# Design review: a nanobody against HapK

The target is HapK, a bacterial REDY-like protein. The site is mostly helical and mixes hydrophobic patches with acidic and basic side chains.

Target sequence: MPIVRFVFAALKPGVSAADYERFEREVDYVTAARLKTIVSYRTHRITETGAGLSGGPWDYVERIEVTDRAAYEVELALAGKELIDELYEKYLDKSKTVSVWSELVEP

Starting nanobody (VHH), 114 residues: QVQLVESGGGLVQAEGSLRLSCLVSGDIDGSYYAGWYRQAPGKQREFVARISTFGSEKYADSVRGRFTISKDNSKKTLYLQMGSLQPEDTAVYYCRLVYGEIYWGQGTQVTVSS

In silico complex, binder last:
């Protein structure tokens, strides 16, 4: 059963999407590929909100598949600290960030 | 295996300058976070400066304006240029690198006499 975390994220005011997406490609994806607990990590740009419905305050959703939740949380707190600090310092509005752990509803 | 070796420490008079180097060995590229920490006797190791993959710099308040961090990916070397040194800067300085895992150097002693 895949163990998946979704993170909904919003850019800080004035931050360009191109700068954030460059950081995702060149730093975040590369760093994630080196972590032992991350199976896959990808960021999706939200291109539109639902018709006639509030889509929330987010610009991106991230899908993070991991081998083990507890091990991932330890590894992230240690080897991911500087990356996360830079994300919220320069790119993302921490006050709007939400995340959930999920299970796939199998067909 | 990644290893870090600091050099450039020593004894210097107050208001003097030193440049610390941290040689990074191992099969890695420049996509890392790196920094300097220091530990005075009887105190906890404290953050001094860090540089991100894209070269963004961050400094502890106590050193901002006096210290400059940089890196040279072609030489696999991290630098800390320390100016306007004060006796309070006396500590063992450690290089730290994050590249999948966290790596520490052995440290280099900096002693600032009044």
């Amino acid at each position: 059963m895949p163990i998946v975390r979704f993170v909904f994220a919003a850019l800080k005011p004035g931050v360009s999407a191109a700068d954030y997406e460059r950081f995702e490609r060149e730093v975040d994806y590369v760093t994630a590929a080196r972590l032992k607990t991350i199976v896959s990590y990808r960021t999706h740009r939200i291109t539109e909100t639902g018709a006639g419905l509030s889509g929330g305050p987010w610009d991106y959703v991230e899908r993070i598949e991991v081998t083990d939740r507890a091990a991932y949380e330890v590894e992230l707190a240690l080897a991911g600290k500087e990356l996360i600090d830079e994300l919220y310092e320069k790119y993302l509005d921490k006050s709007k960030t939400v995340s959930v752990w999920s299970e796939l509803v199998e067909p | 295996q990644v290893q870090l070796v600091e050099s450039g420490g020593g004894l210097v008079q107050a208001e003097g300058s030193l440049r610390l180097s941290c040689l990074v060995s191992g099969d890695i590229d420049g996509s890392y976070y790196a920094g300097w920490y220091r530990q005075a006797p009887g105190k906890q190791r404290e953050f001094v400066a860090r540089i991100s993959t894209f070269g963004s710099e961050k400094y502890a308040d106590s050193v901002r304006g006096r210290f400059t961090i940089s890196k040279d990916n072609s030489k696999k070397t991290l630098y800390l240029q320390m100016g306007s040194l004060q006796p309070e800067d006396t500590a063992v300085y450690y290089c730290r690198l994050v590249y999948g895992e966290i790596y520490w150097g052995q440290g280099t002693q900096v002693t600032v006499s009044s």

All structures and outcomes here are computed predictions, not measurements, and real binding may differ. Numbering is sequential along each chain, not by an antibody scheme. Every substitution is in the binder, and each mutant is compared with the template, the best design so far.

## 1. Y99->D

Y99 in CDR3 rests against target R34. If Y99->D is made, binding will probably be severely compromised. The mutant has no reliable pose. Aspartate could pair with arginine, but the ring's broad surface seems to matter more than charge.

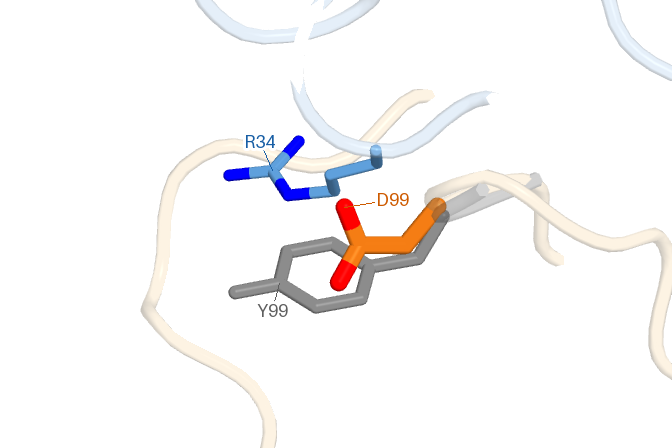
Y99->D laid onto the template's pose near target R34, with the old side chain gray, the new one orange and target residues blue. The close-ups each come from a single predicted structure, whose polar contacts are dashed; the text counts only contacts that most of the models share.

## 2. T53->S and V98->T

T53 in CDR2 touches target V27, and V98 in CDR3 touches target A79. Following T53->S and V98->T, predicted binding is enhanced, and this mutant becomes the template. S53 makes no steady contact, while T98 keeps A79 and also packs against and hydrogen-bonds to target E82. Adding a hydroxyl without adding bulk plausibly suits this acidic edge, though neither substitution is tested alone.

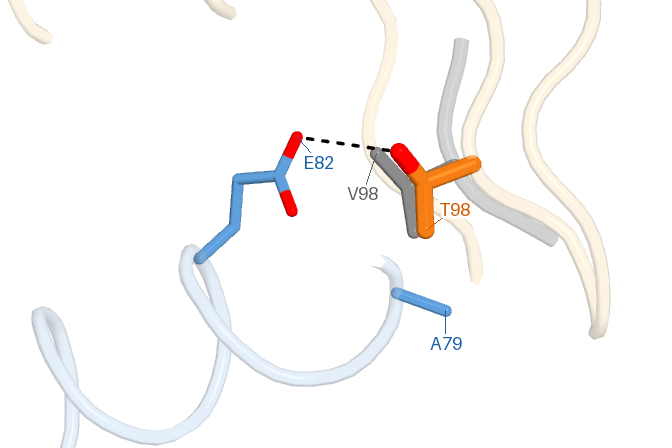
V98->T with target A79 and E82.

## 3. R50->L and R96->H

R50 in CDR2 touches target E82 and forms a salt bridge with target D85. R96 in CDR3 pairs with E82 and hydrogen-bonds to the backbone of target L78. In the R50->L, R96->H mutant, modelled binding is far weaker than in the template. No dependable pose emerges, perhaps because two positive charges facing an acidic helix are lost.

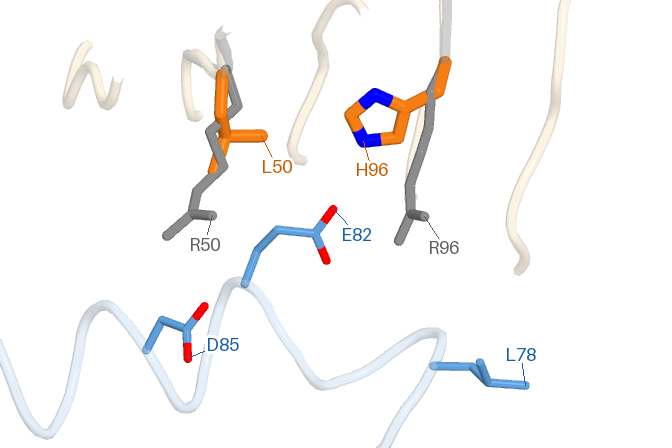
R50->L and R96->H laid onto the template's pose near target L78, E82 and D85.

## 4. S31->N and T98->V

S31 in CDR1 touches target V27 and V30 and hydrogen-bonds to target T31 and R34. T98 engages target A79 and E82. If S31->N with T98->V is tested, it should come out far behind the template. Its placement is uncertain. Valine cannot keep the side-chain bond to E82, and asparagine may crowd the interface.

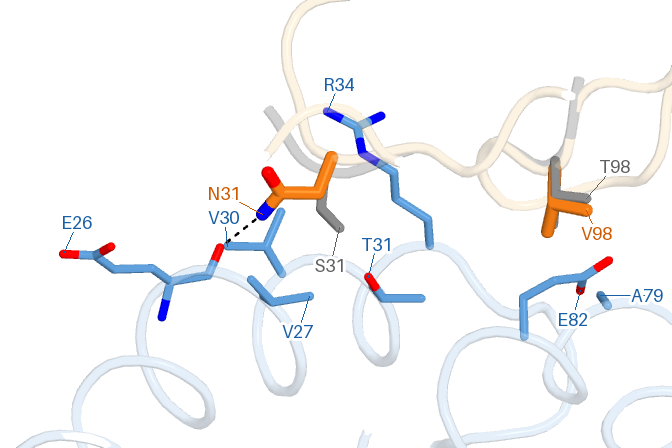
S31->N and T98->V with target V27, V30, T31, R34, A79 and E82.

## 5. Y33->H and S52->H

Y33 in CDR1 lies against target E82 and L83 and hydrogen-bonds to target E86, which S52 in CDR2 only grazes. If Y33->H and S52->H are made, binding will probably suffer greatly. No convincing pose is found. Histidine may lack tyrosine's reach at position 33, or be too bulky at 52.

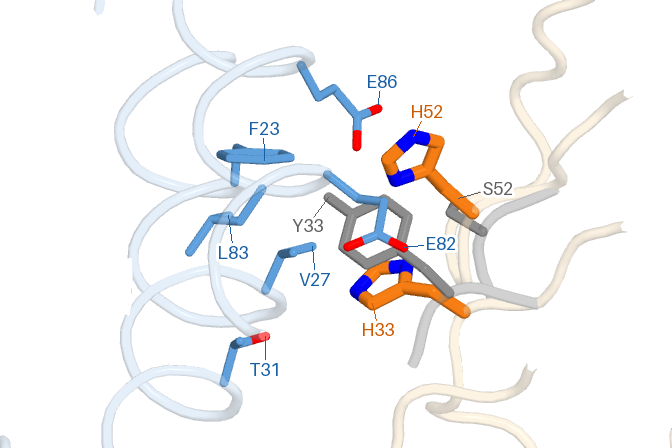
Y33->H and S52->H laid onto the template's pose near target E82, L83 and E86.

## 6. S31->Y and I102->W

S31 contacts target V27, V30, T31 and R34, while I102 in CDR3 covers target L78 and A79. Following S31->Y and I102->W, predicted binding is reduced. Y31 retains only V27 and adds a hydrogen bond to target E86. W102 finds no new partner, and binder T98 loses its bond to target E82. Either large ring may disturb the fit.

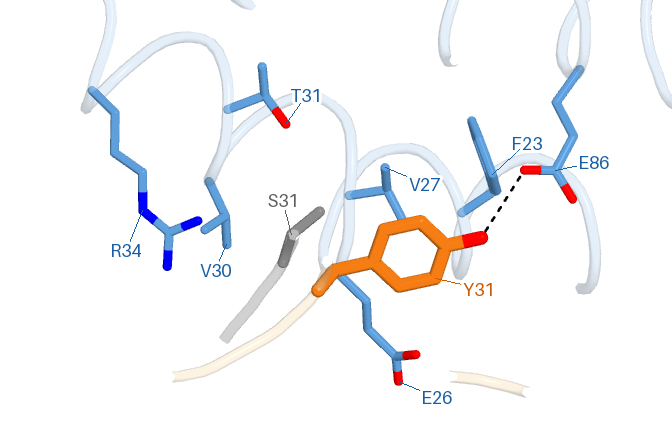
S31->Y with target V27, V30, T31, R34 and E86.

## 7. R50->F

R50 leans on target E82 and pairs with target D85. In the R50->F mutant, computed binding is much weaker than in the template. There is no trustworthy pose. As with leucine, a hydrophobic side chain probably cannot replace arginine among these carboxylates.

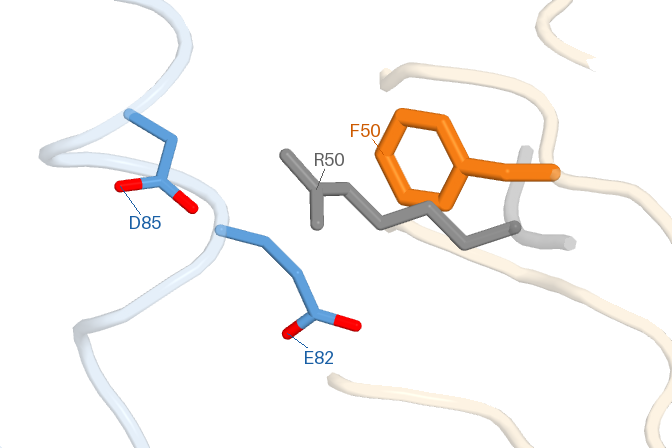
R50->F with target E82 and D85.

## 8. S52->V

S52 makes only glancing contact with target E86. If S52->V is tested, it should come out ahead of the template, so V52 is carried forward. Valine packs against E86, binder R50 gains a salt bridge to target E82, and binder S53 settles onto target F23 and V27. A small branched side chain likely fills a gap and seats CDR2 better.

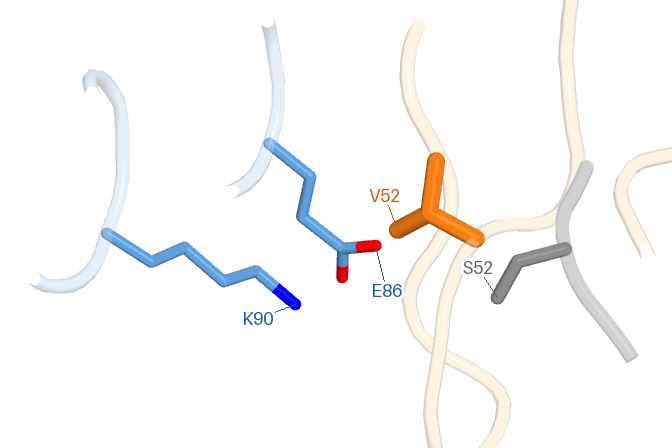
S52->V with target E86 and K90.

## 9. D29->S

D29 in CDR1 hydrogen-bonds through its backbone to target R34. If D29->S is made, binding will probably be compromised. S29 keeps that bond, and binder S31 gains one to the backbone of target E26. These contacts do not explain the decline.

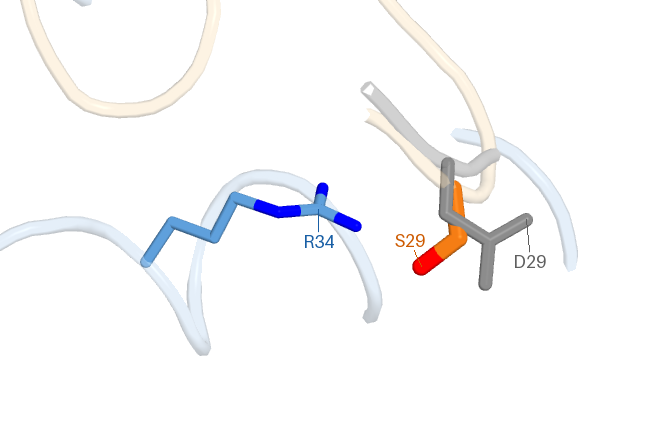
D29->S with target R34.

## 10. S31->A

S31 touches target V27 and bonds through its backbone to target R34. Following S31->A, predicted binding is essentially unaltered, and the template stays. A31 preserves both contacts, suggesting that the hydroxyl is dispensable here. Binder S53 gains a backbone hydrogen bond to target K90, while binder R50 loses its salt bridge to target E82.

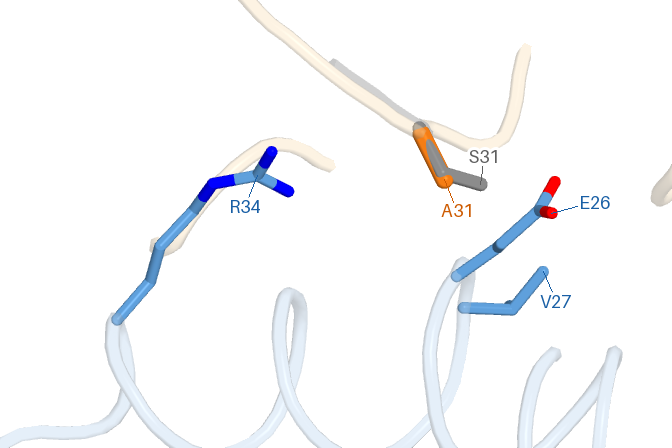
S31->A with target E26, V27 and R34.

## 11. S31->R and Y99->E

S31 sits against target V27, and both it and Y99 contact target R34. In the S31->R, Y99->E mutant, expected binding is far weaker than in the template. The binder cannot be placed reliably. An acid at position 99 again seems a poor substitute for the ring, although arginine at 31 may also crowd or repel R34.

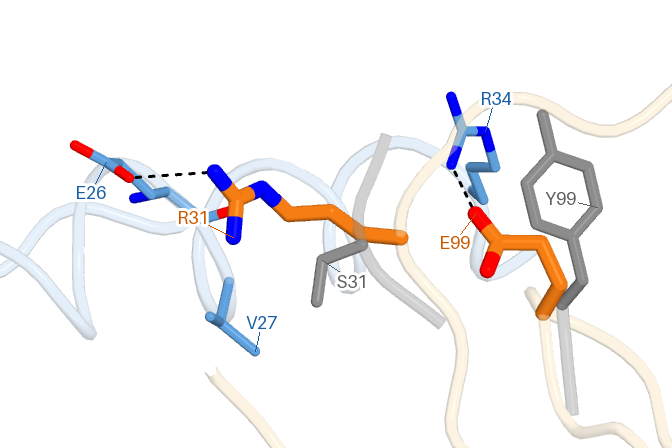
S31->R and Y99->E with target E26, V27 and R34.

## 12. Y33->L and S53->H

Y33 lies across target E82, L83 and E86, S53 touches target F23 and V27, and both hydrogen-bond to E86. If Y33->L with S53->H is tested, it should finish far behind the template. No credible pose results. Removing both hydroxyls near E86 may be responsible, as may histidine's bulk.

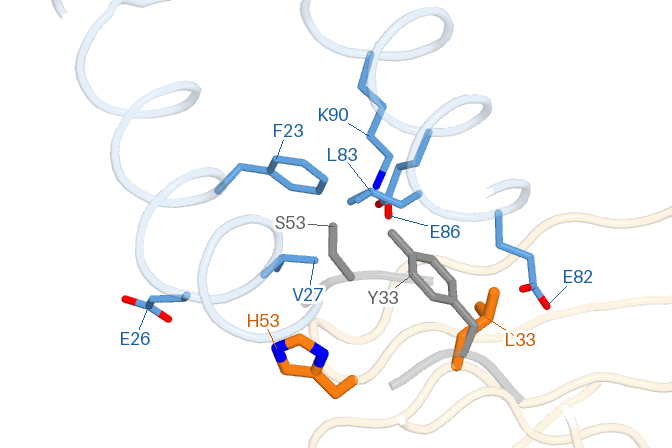
Y33->L and S53->H laid onto the template's pose near target F23, V27, E82, L83 and E86.

## 13. S31->G and F54->A

S31 contacts target V27 and R34, while F54 in CDR2 spans target R22, F23, E26 and V27. If S31->G and F54->A are made, binding will probably be badly compromised. A54 has no steady contact, and CDR1 rearranges its bonds, with the G31 backbone reaching target T31. Losing the ring's packing is a likely cost, though glycine may contribute.

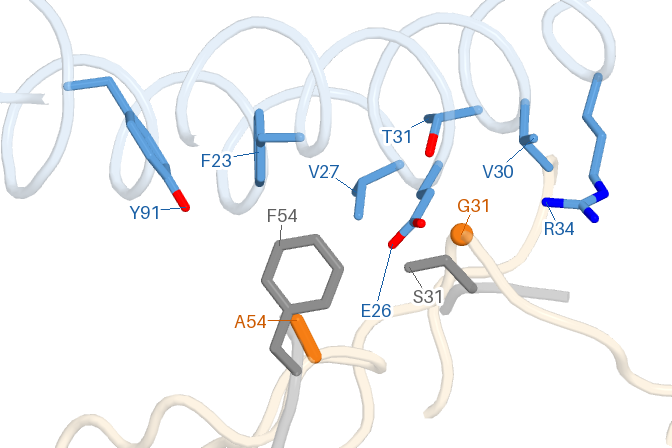
S31->G and F54->A with target F23, E26, V27, T31 and R34.

## 14. D29->S and A34->I

D29 bonds through its backbone to target R34, whereas binder A34 in CDR1 has no steady target contact. Following D29->S and A34->I, predicted binding is enhanced, and both enter the template. S29 keeps the bond, I34 makes no steady contact either, and binder R50 loses its salt bridge to target E82.

Since D29->S alone is unfavorable on the same template, A34->I makes the difference. The contacts do not show how, but isoleucine may support the loop from within the nanobody.

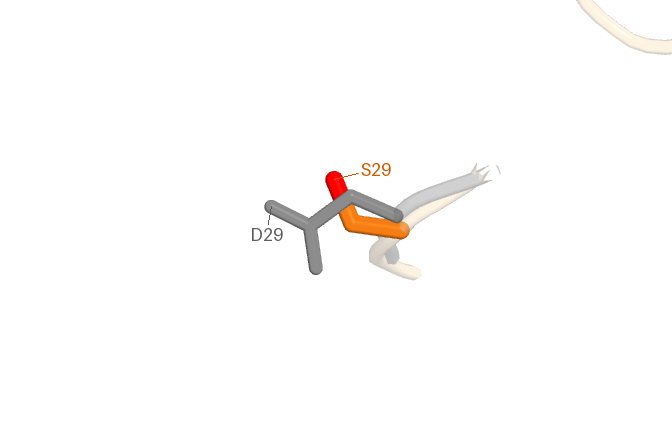
D29->S, with no target residue close enough to be drawn.

## 15. G30->Y and Y33->H

G30 in CDR1 just brushes target R34, and Y33 engages target E82, L83 and E86. In the G30->Y, Y33->H mutant, modelled binding is much weaker than in the template. The pose is unreliable, as in the earlier H33 mutant. This suggests a need for tyrosine at 33, although replacing glycine could also strain the loop.

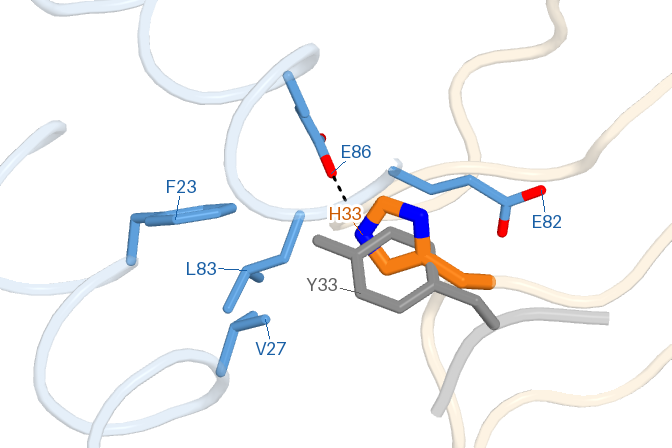
Y33->H with target E82, L83 and E86.

## 16. V52->N and Y99->R

V52 rests on target E86, and Y99 on target R34. If V52->N with Y99->R is tested, it should fall far behind the template. No firm pose is predicted. Arginine may repel R34, and like the acids tried at 99, it removes the ring. Asparagine at 52 may add to the loss.

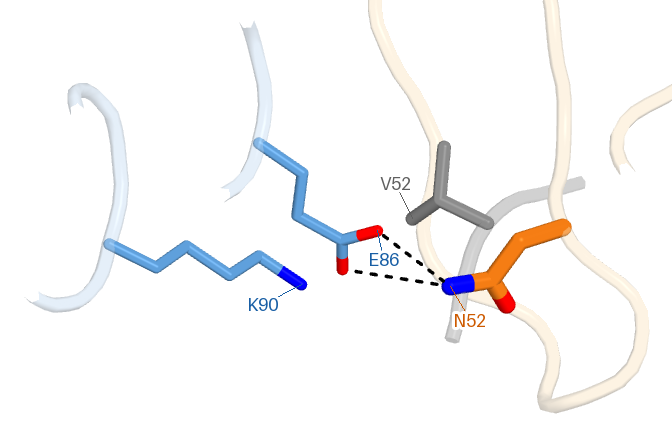
V52->N with target E86 and K90.

## 17. S31->G and V52->N

S31 contacts target E26, V27 and R34, and V52 touches target E86. If S31->G and V52->N are made, binding will probably be compromised. The G31 backbone bonds to target T31, and binder N52 and S56 bond to E86. However, binder R50 and S53 lose their packing against target E82 and F23, respectively. The new hydrogen bonds apparently do not repay the lost fit.

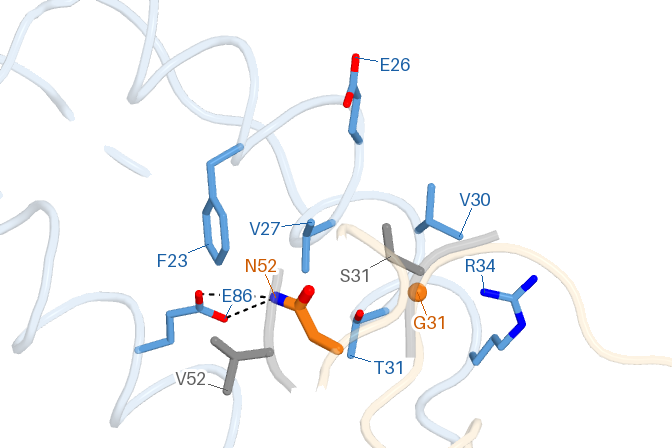
S31->G and V52->N with target E26, V27, T31, R34 and E86.

## 18. I102->Y

I102 covers target L78 and A79. Following I102->Y, predicted binding is sharply reduced. Y102 keeps both partners and hydrogen-bonds to the L78 backbone, while binder S53 loses contact with target V27. The contacts hardly explain so large a drop, though this and the W102 mutant suggest that the patch accommodates large rings poorly.

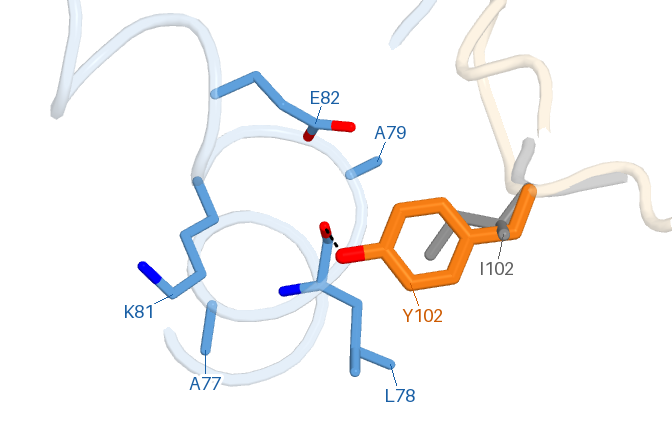
I102->Y with target L78 and A79.

## The final design and what HapK wants

The best design is mutant 14, which carries D29->S, A34->I, S52->V, T53->S and V98->T. It is predicted to be far better than the starting nanobody, and its interface is modelled with confidence.

Final sequence: QVQLVESGGGLVQAEGSLRLSCLVSGDISGSYYIGWYRQAPGKQREFVARIVSFGSEKYADSVRGRFTISKDNSKKTLYLQMGSLQPEDTAVYYCRLTYGEIYWGQGTQVTVSS

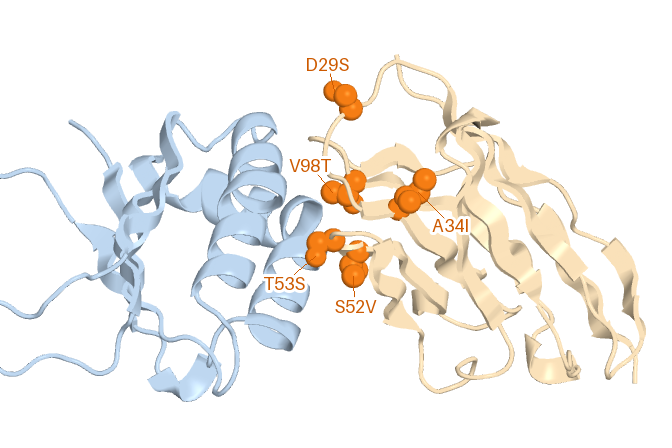
The final complex, with the target pale blue, the binder pale orange and side chains that differ from the start as orange spheres.

Along the target's acidic helix, the predictions favor positive charges and hydroxyls. Binder R50, R96 and T98 gather around target E82, while binder Y33 and S53 hydrogen-bond to target E86 and a compact valine at 52 packs against it. Binder K58 and E101 form salt bridges with target E89 and K36, respectively, but neither is varied.

Elsewhere they favor aromatic rings at binder 54, against target F23 and V27, and at binder 99, against target R34. Isoleucine suits binder 102, over target L78 and A79. Binder 31 does best with serine or alanine, and serine at 29 is favored only alongside isoleucine at 34.

Single substitutions argue against phenylalanine at binder 50, aspartate at 99 and tyrosine at 102. With less certainty, paired substitutions argue against other charges at 99, glycine or larger residues at 31, and replacing Y33, F54 or R96. Overall, the predictions favor new hydrogen bonds that come with little change in side-chain size and shape.